Q: The target is the YgiT-type zinc finger protein from Bacillaceae, and the binder is a nanobody. What are the two sequences, each numbered straight along the chain?

A: The binding effects discussed here come from computation, structures included; none has been measured in a laboratory.
Target sequence: MNICPKCNHNGSTEEIKIERTHKMFNFEILVKNIPATICNECGYAEYLYPKELDFQLRDAYRTHTNCITFKLDK
Starting nanobody: QVQLVESGGGLVQPGGSLRLSCAASGSTARYKFRGWYRQAPGKQRELVAHISSRGYTEYADSVKGRFTISRDNAKNTVYLQMNSLKPEDTAVYYCNEVSLYSYSDDGYSFREYDSWGQGTQVTVSS

Modelled complex:
């Protein structure tokens, strides 16, 4: 079930929260509390909700907001 | 914070080989993902290869079979062996580390840092 999509090791992934600065052209956005998985074998990390993250980043860029906390809205 | 120093670039004929080195210092990150990127004039920086702390590797399709990334944990150094070099490999090669540092005592919350070396020029020309 917890098979790493990059290295295919079974049972080596765990859930973490990532705080990361994203560069959008000439504007930087800090996003806090991003749910992700990381593989203890190969180090591959993957966001659990990449489309929602992308939407929130684009929204923050439009409003010139440089710091947001990731949220699953409705 | 991580300091990355590249070396090993230079001028080489097509079909030749070079070995790039990237030494890291000051890293205390729980998770480290090290790699090489390259940027040719007028082009975007592109991934060449990644290596994990446990030795898992991944390569861009354009370099598979010709380039090998490796590491020496005792020296905290990552290498890129470049064989069968082509003119299209001409670029500035950058060492990169994406690292996750713990920022609370809950054991699962991390801040991501993206660290870059100064770059080393690789030129493949007759």
């Amino acid at each position: 079930m917890n098979i790493c999509p990059k290295c295919n090791h079974n049972g080596s992934t765990e859930e973490i929260k990532i705080e990361r600065t994203h560069k959008m052209f000439n504007f930087e956005i800090l996003v806090k509390n991003i749910p992700a998985t990381i593989c203890n074998e190969c180090g591959y990390a993957e966001y659990l909700y990449p489309k929602e993250l992308d939407f929130q980043l684009r929204d923050a860029y439009r409003t010139h907001t440089n710091c947001i906390t990731f949220k699953l809205d409705k | 914070q991580v300091q990355l120093v590249e070396s090993g670039g230079g001028l080489v004929q097509p079909g030749g080989s070079l070995r790039l080195s990237c030494a890291a210092s000051g890293s205390t990150a729980r998770y480290k993902f090290r790699g090489w990127y390259r940027q040719a004039p007028g082009k975007q920086r592109e991934l060449v290869a990644h290596i994990s702390s446990r030795g898992y590797t991944e390569y861009a399709d354009s370099v598979k079979g010709r380039f090998t990334i490796s590491r020496d944990n005792a020296k905290n150094t990552v290498y890129l062996q470049m064989n069968s070099l082509k003119p299209e490999d001409t670029a500035v090669y950058y060492c990169n580390e994406v690292s996750l540092y713990s920022y609370s005592d809950d054991g699962y919350s991390f801040r991501e840092y993206d660290s870059w070396g100064q770059g080393t020029q690789v030129t493949v020309s007759s």

Q: The first variant carries Glu58→Asp / Phe110→Leu. In the starting design, Glu58 in CDR2 lies against the target's Lys6 and forms a salt bridge with it. Phe110 in CDR3 sits on Ile16, while its backbone hydrogen-bonds with Lys17 and Glu19. What happens?

A: The variant is a poorer predicted binder, so the starting design remains the current lead. Neither new residue has a reliably modelled position. Asp58 keeps the negative charge, so the likelier weak point is Leu110, which has no aromatic ring to set against Ile16. The pair was not separated, though.

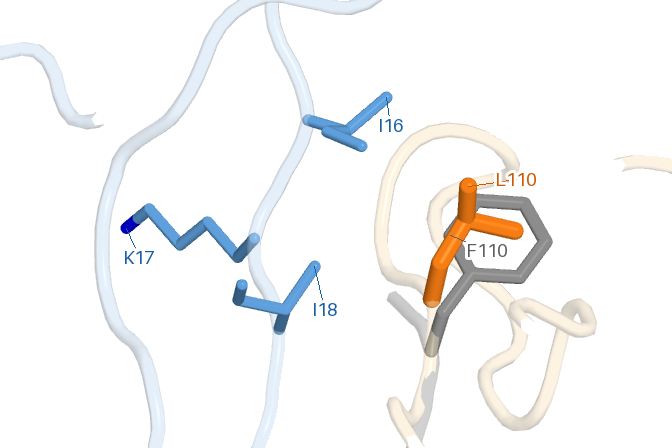
Close-up of Phe110→Leu near target residues Ile16, Lys17 and Ile18, with the old side chain gray, the new one orange and the target blue. In every panel, a dashed line is a polar contact in that particular model; the text counts only contacts that most of the models share.

Q: Next, Phe33→Trp / Phe110→Tyr / Glu112→Ser. Phe33 in CDR1 makes only slight contact with the target's Cys42. Phe110 has the contacts just described. Glu112 in CDR3 pairs with Glu19 through its backbone, and its side chain touches Arg20 and forms a salt bridge with it.

A: This one is a better predicted binder and becomes the current lead, with all three mutations carried forward. Trp33 now rests on Gly43 and Tyr44, Tyr110 keeps every contact Phe110 had, and Ser112 keeps the backbone pairing and the contact with Arg20 but not the salt bridge. Elsewhere, Leu100 gains Ile18, while Ser52 and Tyr103 loosen from Cys42 and Glu19. The larger aromatic surface of Trp33 probably helps, but the three mutations share the credit.

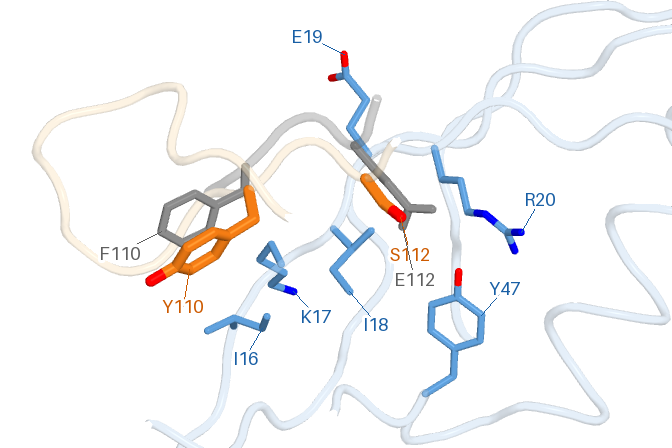
Close-up of Phe110→Tyr and Glu112→Ser near target residues Ile16, Lys17, Glu19 and Arg20.

Q: What about Ser52→Thr / Tyr110→Val? Ser52, in CDR2, now only grazes Cys42. Tyr110 covers Ile16 and hydrogen-bonds through its backbone with Lys17 and Glu19.

A: As a predicted binder the variant is far poorer, and the current lead stands. The model places neither Thr52 nor Val110 with confidence. Val is smaller than Tyr and has no ring, which may leave Ile16 less well covered; the share owed to Thr52 is unknown.

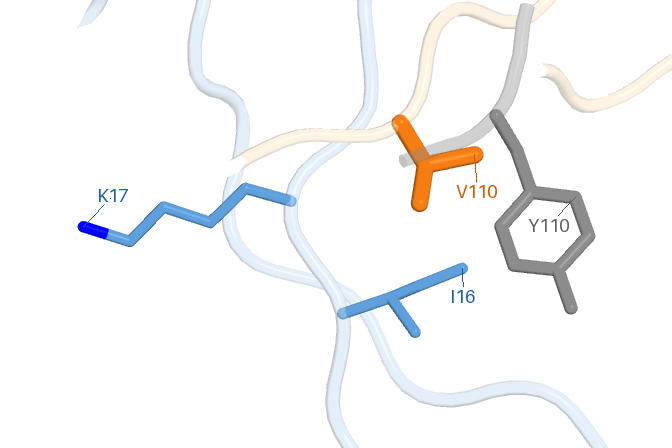
Close-up of Tyr110→Val near target residues Ile16 and Lys17.

Q: The next variant combines Trp33→Arg / Glu58→Asn / Tyr108→Gly. Trp33 rests on Gly43 and Tyr44, Glu58 holds Lys6 by contact and salt bridge, and Tyr108 in CDR3 bonds to Lys17 backbone to backbone.

A: It is a far poorer predicted binder, with no dependable placement for any of the three new residues. One likely cost is at position 58, where neutral Asn cannot form a salt bridge with Lys6. The other two changes may hurt as well, and the lead is unchanged.

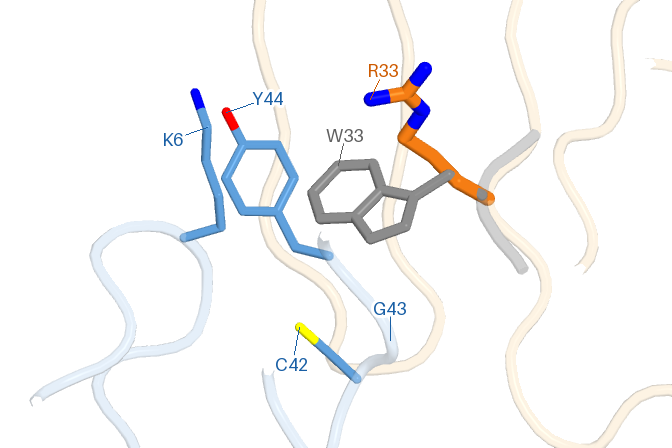
Close-up of Trp33→Arg, laid onto the earlier design's pose, near target residues Lys6, Cys42, Gly43 and Tyr44.

Q: And Tyr103→Ala / Tyr110→His? Tyr103 in CDR3 has a marginal contact with Glu19, whereas Tyr110 covers Ile16 and pairs with Lys17 and Glu19 through its backbone.

A: The predictions make this a far poorer binder, and the lead holds. Both new side chains lack a trustworthy position. His is smaller and more polar than Tyr, perhaps a weaker match for greasy Ile16, but the loss cannot be assigned to either mutation alone.

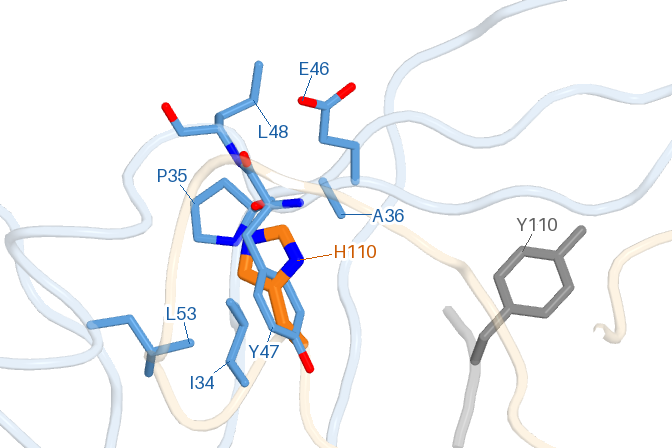
Close-up of Tyr110→His, laid onto the earlier design's pose, with target residues including Ile34, Pro35, Tyr47 and Leu48.

Q: Consider Tyr56→Phe / Ser112→Gly / Asp114→Tyr. Tyr56 in CDR2 lies on Lys6 and Cys7. Ser112 pairs with Glu19 through its backbone and touches Arg20, and Asp114 in CDR3 forms a salt bridge with that same Arg20.

A: A far poorer predicted binder results, and none of the three mutations is kept. The new contacts cannot be read with any certainty. Tyr114 has no negative charge to offer Arg20, which is a plausible part of the loss. The combination doesn't show whether Phe56 is harmful.

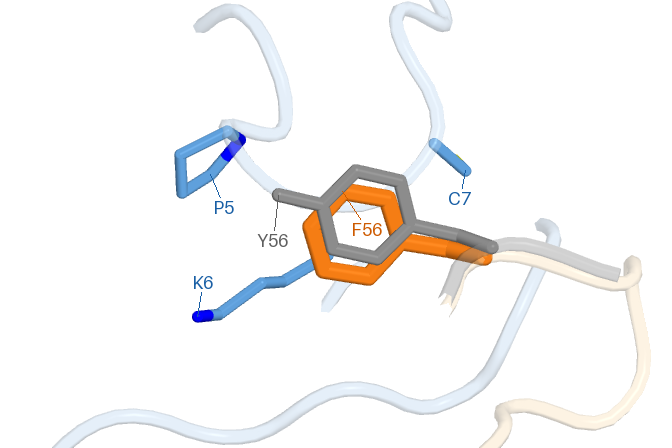
Close-up of Tyr56→Phe, laid onto the earlier design's pose, near target residues Pro5, Lys6 and Cys7.

Q: Now three lysines: Tyr31→Lys / Arg54→Lys / Tyr56→Lys. Tyr31 in CDR1 touches Ile38, Asn40 and Gly43 and hydrogen-bonds to Asn40. Arg54 in CDR2 contacts Glu41 and forms a salt bridge with it. Tyr56 lies on Lys6 and Cys7.

A: The variant is a far poorer predicted binder, leaving the current lead in place. No lysine settles into a credible pose. Lys56 would bring a positive charge close to the target's own Lys6, so repulsion there is a reasonable guess, though all three sites changed together.

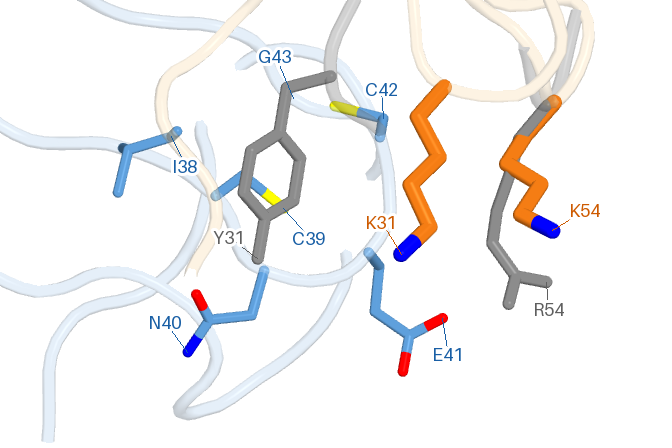
Close-up of Tyr31→Lys and Arg54→Lys, laid onto the earlier design's pose, near target residues Ile38, Asn40, Glu41 and Gly43.

Q: How does Tyr56→Leu / Asp114→Tyr fare? Tyr56 still covers Lys6 and Cys7, and Asp114 still has its salt bridge with Arg20.

A: It too is a far poorer predicted binder, and the lead does not change. The modelled positions of both new residues are too uncertain to interpret. Leu56 is greasy but not aromatic, and Tyr114 is uncharged; losing the charge opposite Arg20 is one likely contributor.

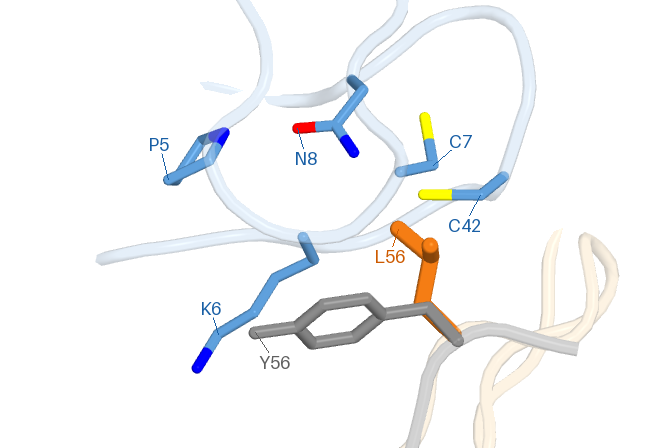
Close-up of Tyr56→Leu, laid onto the earlier design's pose, near target residues Lys6, Cys7 and Cys42.

Q: The next set is Tyr31→Asp / Arg54→Pro / Tyr110→Phe. Tyr31 contacts Ile38, Asn40 and Gly43, with a hydrogen bond to Asn40; Arg54 pairs with Glu41; Tyr110 covers Ile16 and uses its backbone to bond with Lys17 and Glu19.

A: Predicted binding is far poorer, so all three residues revert to those of the lead. The model commits to no position for the replacements. Pro54 has no charge with which to hold Glu41, a likely cost. Phe110 brings back the starting residue, but its own effect is hidden by the other two changes.

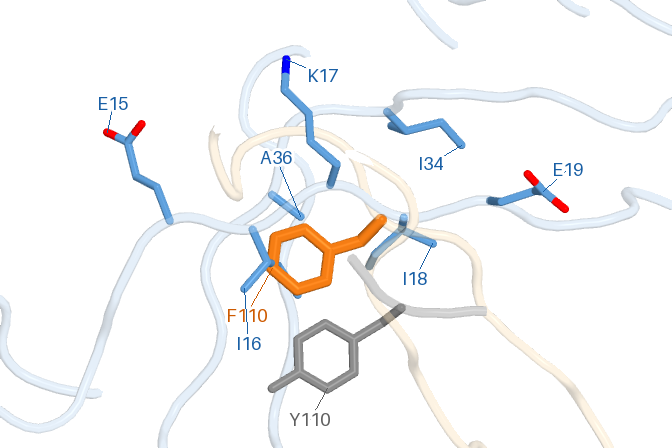
Close-up of Tyr110→Phe, laid onto the earlier design's pose, near target residues Ile16, Lys17, Ile18 and Glu19.

Q: What does Tyr56→Thr / Glu58→Asp / Tyr103→Val do? Tyr56 lies on Lys6 and Cys7, Glu58 forms a salt bridge with Lys6, and Tyr103 has slight contact with Glu19.

A: The result is a far poorer predicted binder, and the lead carries on as before. The three replacements have no firm modelled contacts. Thr56 is much smaller than Tyr and has no ring, so it probably covers less of Lys6 and Cys7. Asp58 retains its charge, and its part in the loss is unclear.

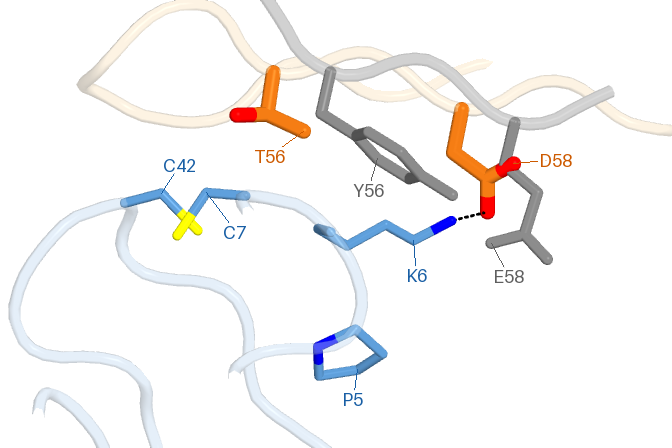
Close-up of Tyr56→Thr and Glu58→Asp near target residues Pro5, Lys6, Cys7 and Cys42.

Q: Then there is Lys32→Leu / Arg54→His / Tyr110→Ile. Lys32 in CDR1 has no lasting contact with the target. Arg54 contacts Glu41 and forms a salt bridge with it, and Tyr110 has its usual place over Ile16, with backbone bonds to Lys17 and Glu19.

A: This is another far poorer predicted binder, and the lead is retained. None of the new side chains is placed convincingly. His54 is at best a weaker positive partner for Glu41 than Arg, which may matter, but Ile110 also removes a ring and the two effects cannot be told apart.

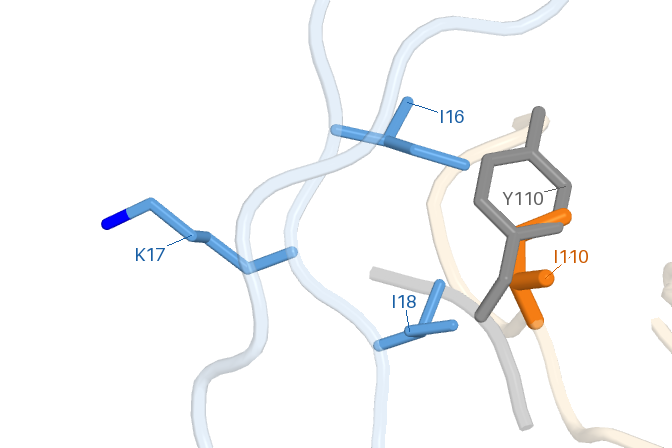
Close-up of Tyr110→Ile near target residues Ile16, Lys17 and Ile18.

Q: Glu58→Asp returns in a new pairing, Glu58→Asp / Tyr108→Arg. Glu58 contacts Lys6 and has a salt bridge with it, while Tyr108 bonds to Lys17 through its backbone.

A: The variant is a better predicted binder and takes over as the current lead, keeping both mutations. Asp58 preserves the salt bridge with Lys6, and Arg108 preserves the backbone bond to Lys17. Tyr56 gains contact with Glu41 and a hydrogen bond to it, while Leu100 lets go of Ile18. The retained charge probably explains why Asp58 is tolerated; the contacts don't show what the Arg108 side chain adds.

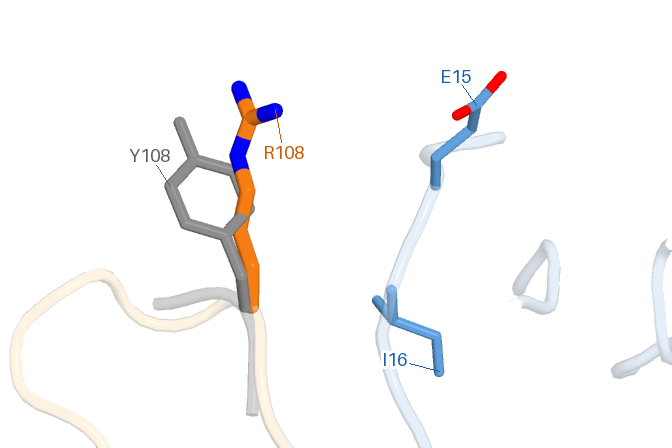
Close-up of Tyr108→Arg near target residues Glu15 and Ile16.

Q: On that lead, the next variant has Ser53→Asn / Tyr56→Phe / Tyr103→Ile. Ser53 in CDR2 has no stable contact with the target. Tyr56 touches Cys7, Glu41 and Cys42 and hydrogen-bonds to Glu41. Tyr103 barely reaches Glu19.

A: It is a better predicted binder still, and all three mutations join the current lead. Phe56 keeps its three contacts without the hydrogen bond, Ile103 now sits firmly against Glu19, and Asn53 remains without a steady partner. Nearby, His50 gains a hydrogen bond to Lys6, Asp58 adds contact with Lys6, and Arg54 exchanges its salt bridge with Glu41 for a hydrogen bond to the backbone of Asn40. Position 56 seems to depend more on its ring than on the hydroxyl, though no single mutation can claim the gain.

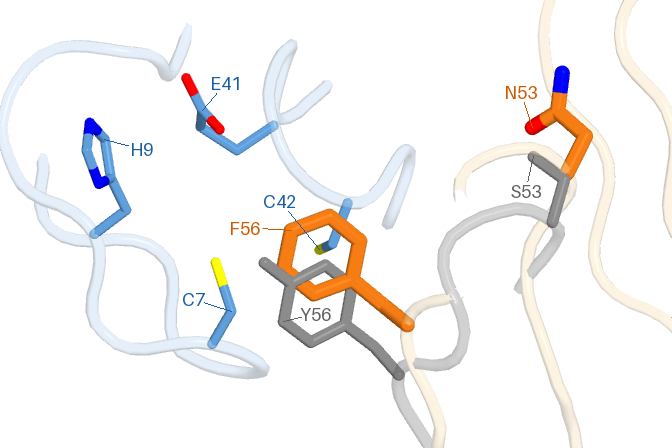
Close-up of Tyr56→Phe and Ser53→Asn near target residues Cys7, His9, Glu41 and Cys42.

Q: What follows from Phe56→Arg / Arg108→Glu? Phe56 lies on Cys7, Glu41 and Cys42, and Arg108 keeps the backbone bond to Lys17.

A: The variant is a far poorer predicted binder, and the lead keeps Phe56 and Arg108. Neither new residue has a clear position. Arg56 could in principle attract Glu41, but it gives up the aromatic ring that lay against the two cysteines, a probable loss. Glu108 may also contribute.

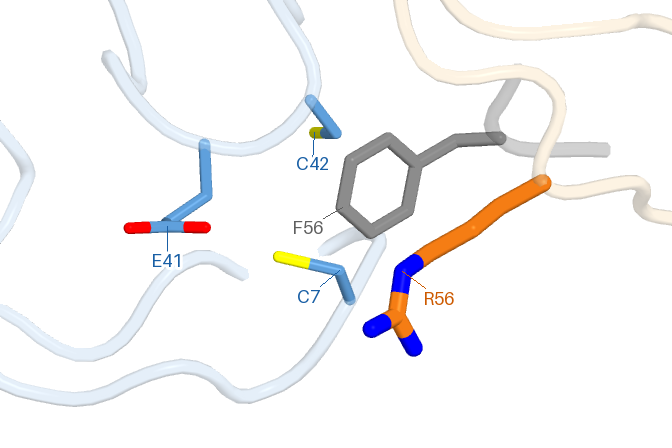
Close-up of Phe56→Arg, laid onto the earlier design's pose, near target residues Cys7, Glu41 and Cys42.

Q: Try Trp33→Phe / Tyr110→Val / Ser112→Ala. Trp33 now touches Lys6, Cys42 and Gly43 and hydrogen-bonds to the backbone of Cys42 and Gly43. Tyr110 covers Ile16 and Ser112 touches Arg20, both with backbone pairing to the strand.

A: Predicted binding is far poorer, and the lead stays put. Here the contacts can be read: the whole pose shifts. Phe33 keeps only Gly43, Val110 moves from Ile16 to Ile18, and Ala112 holds its old contacts. Tyr31 loses its hydrogen bond to Asn40 and His50 its bond to Lys6, while Ser52 gains one to the backbone of Cys42. A likely factor is that the Phe side chain cannot hydrogen-bond as Trp33 did.

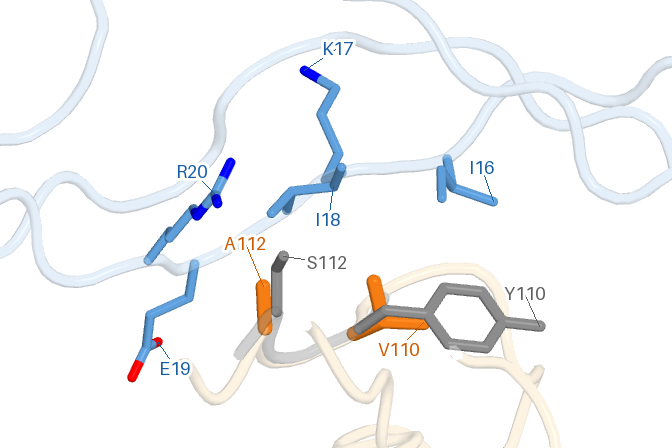
Close-up of Tyr110→Val and Ser112→Ala near target residues Ile16, Lys17, Ile18, Glu19 and Arg20.

Q: And His50→Tyr / Ser109→Gly / Tyr110→Ser? His50 in CDR2 hydrogen-bonds to Lys6, Ser109 in CDR3 makes faint contact with Lys17, and Tyr110 lies over Ile16 with its backbone bonded to Lys17 and Glu19.

A: The trio is a far poorer predicted binder, and nothing is carried forward. Its modelled contacts are too unsure to use. Ser110 is small and polar, so it probably leaves Ile16 largely uncovered, but the other two changes remain possible causes.

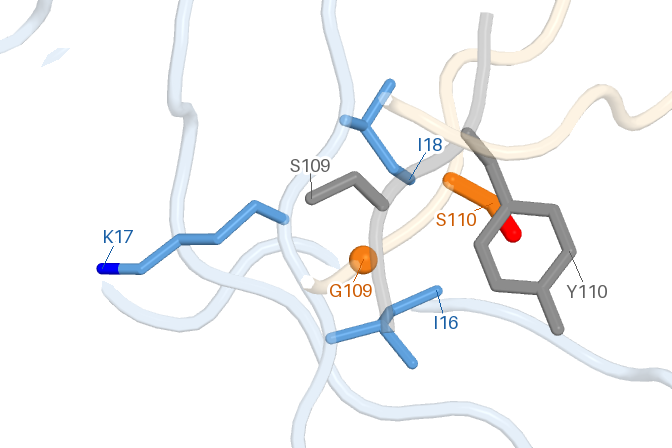
Close-up of Tyr110→Ser and Ser109→Gly, laid onto the earlier design's pose, near target residues Ile16, Lys17 and Ile18.

Q: Next comes Tyr31→Arg / Ser112→Thr / Asp114→Gly. Tyr31 touches Ile38 and Gly43 and hydrogen-bonds to Asn40. Ser112 pairs with Glu19 through its backbone and touches Arg20, which also has a salt bridge with Asp114.

A: Again the variant is a far poorer predicted binder, and the lead is untouched. The replacements have no settled positions. Gly114 has no side chain to pair with Arg20, a likely cost, while the separate effects of Arg31 and Thr112 stay unknown.

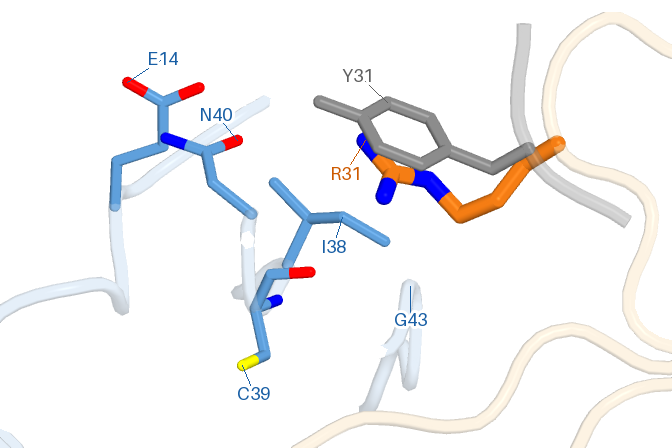
Close-up of Tyr31→Arg, laid onto the earlier design's pose, near target residues Glu14, Ile38, Asn40 and Gly43.

Q: Finally, Trp33→Phe / Asp58→Asn / Tyr110→Leu. Trp33 contacts Lys6, Cys42 and Gly43 and bonds to the backbone of the latter two. Asp58 contacts Lys6 and has a salt bridge with it. Tyr110 has its place over Ile16 and its backbone pairing.

A: The variant is a far poorer predicted binder. Leu110 keeps all the contacts of Tyr110, so the contacts at that position don't explain the drop. Phe33 touches Ile38 and Gly43 without the hydrogen bonds, and Asn58 scarcely meets Lys6. Arg54 regains its salt bridge with Glu41, but His50 loses Lys6. The missing negative charge at 58 is a likely part of the loss.

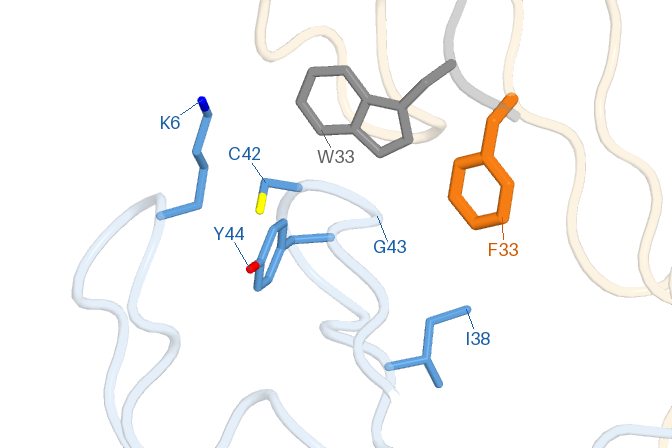
Close-up of Trp33→Phe near target residues Lys6, Ile38, Cys42, Gly43 and Tyr44.

Q: Which design is best overall?

A: It is the lead carrying Phe33→Trp / Ser53→Asn / Tyr56→Phe / Glu58→Asp / Tyr103→Ile / Tyr108→Arg / Phe110→Tyr / Glu112→Ser. It is a far better predicted binder than the starting design, with moderate confidence in its modelled interface.
Best design: QVQLVESGGGLVQPGGSLRLSCAASGSTARYKWRGWYRQAPGKQRELVAHISNRGFTDYADSVKGRFTISRDNAKNTVYLQMNSLKPEDTAVYYCNEVSLYSISDDGRSYRSYDSWGQGTQVTVSS

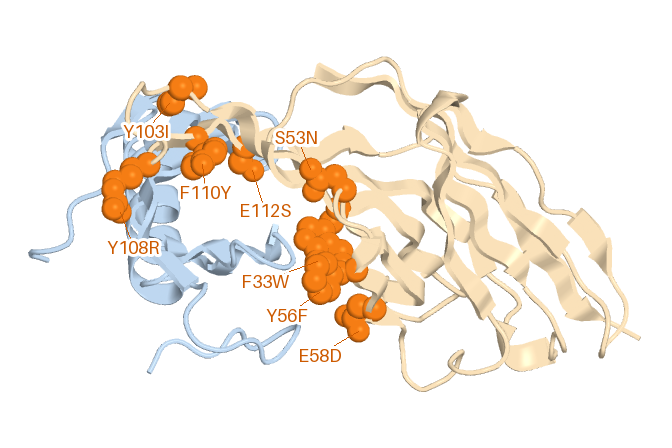
The whole final complex, with the target pale blue, the binder pale orange and the side chains that differ from the start shown as orange spheres.

Q: What does this target want from a binder?

A: The predictions favor three linked patches. Around the target's Lys6 and its cysteines, they favor Trp at 33, an aromatic residue at 56 and an acid at 58. Leu, Thr, Lys and Arg at 56, and neutral Asn at 58, appear only in losing combinations.

Around Ile38 to Glu41, they favor keeping Tyr31 and Arg54. Charged replacements at 31, and Lys, Pro or His at 54, all came in variants that did far worse.

Along the strand from Ile16 to Arg20, the backbones of 108, 110 and 112 pair with the target. Tyr at 110 suits Ile16, and every later replacement there accompanied a large loss, though never alone. Ser is favored at 112, Ile at 103 beside Glu19, and Arg111 and Asp114 for their salt bridges with Glu19 and Arg20. Arg111 was never varied, so its value is inferred from contacts alone.

What to avoid, then, is removing aromatic surface at 33 or 56, or the negative charge at 58 or 114. Since every variant combined mutations, these are preferences of the predictions, not proven effects of single residues.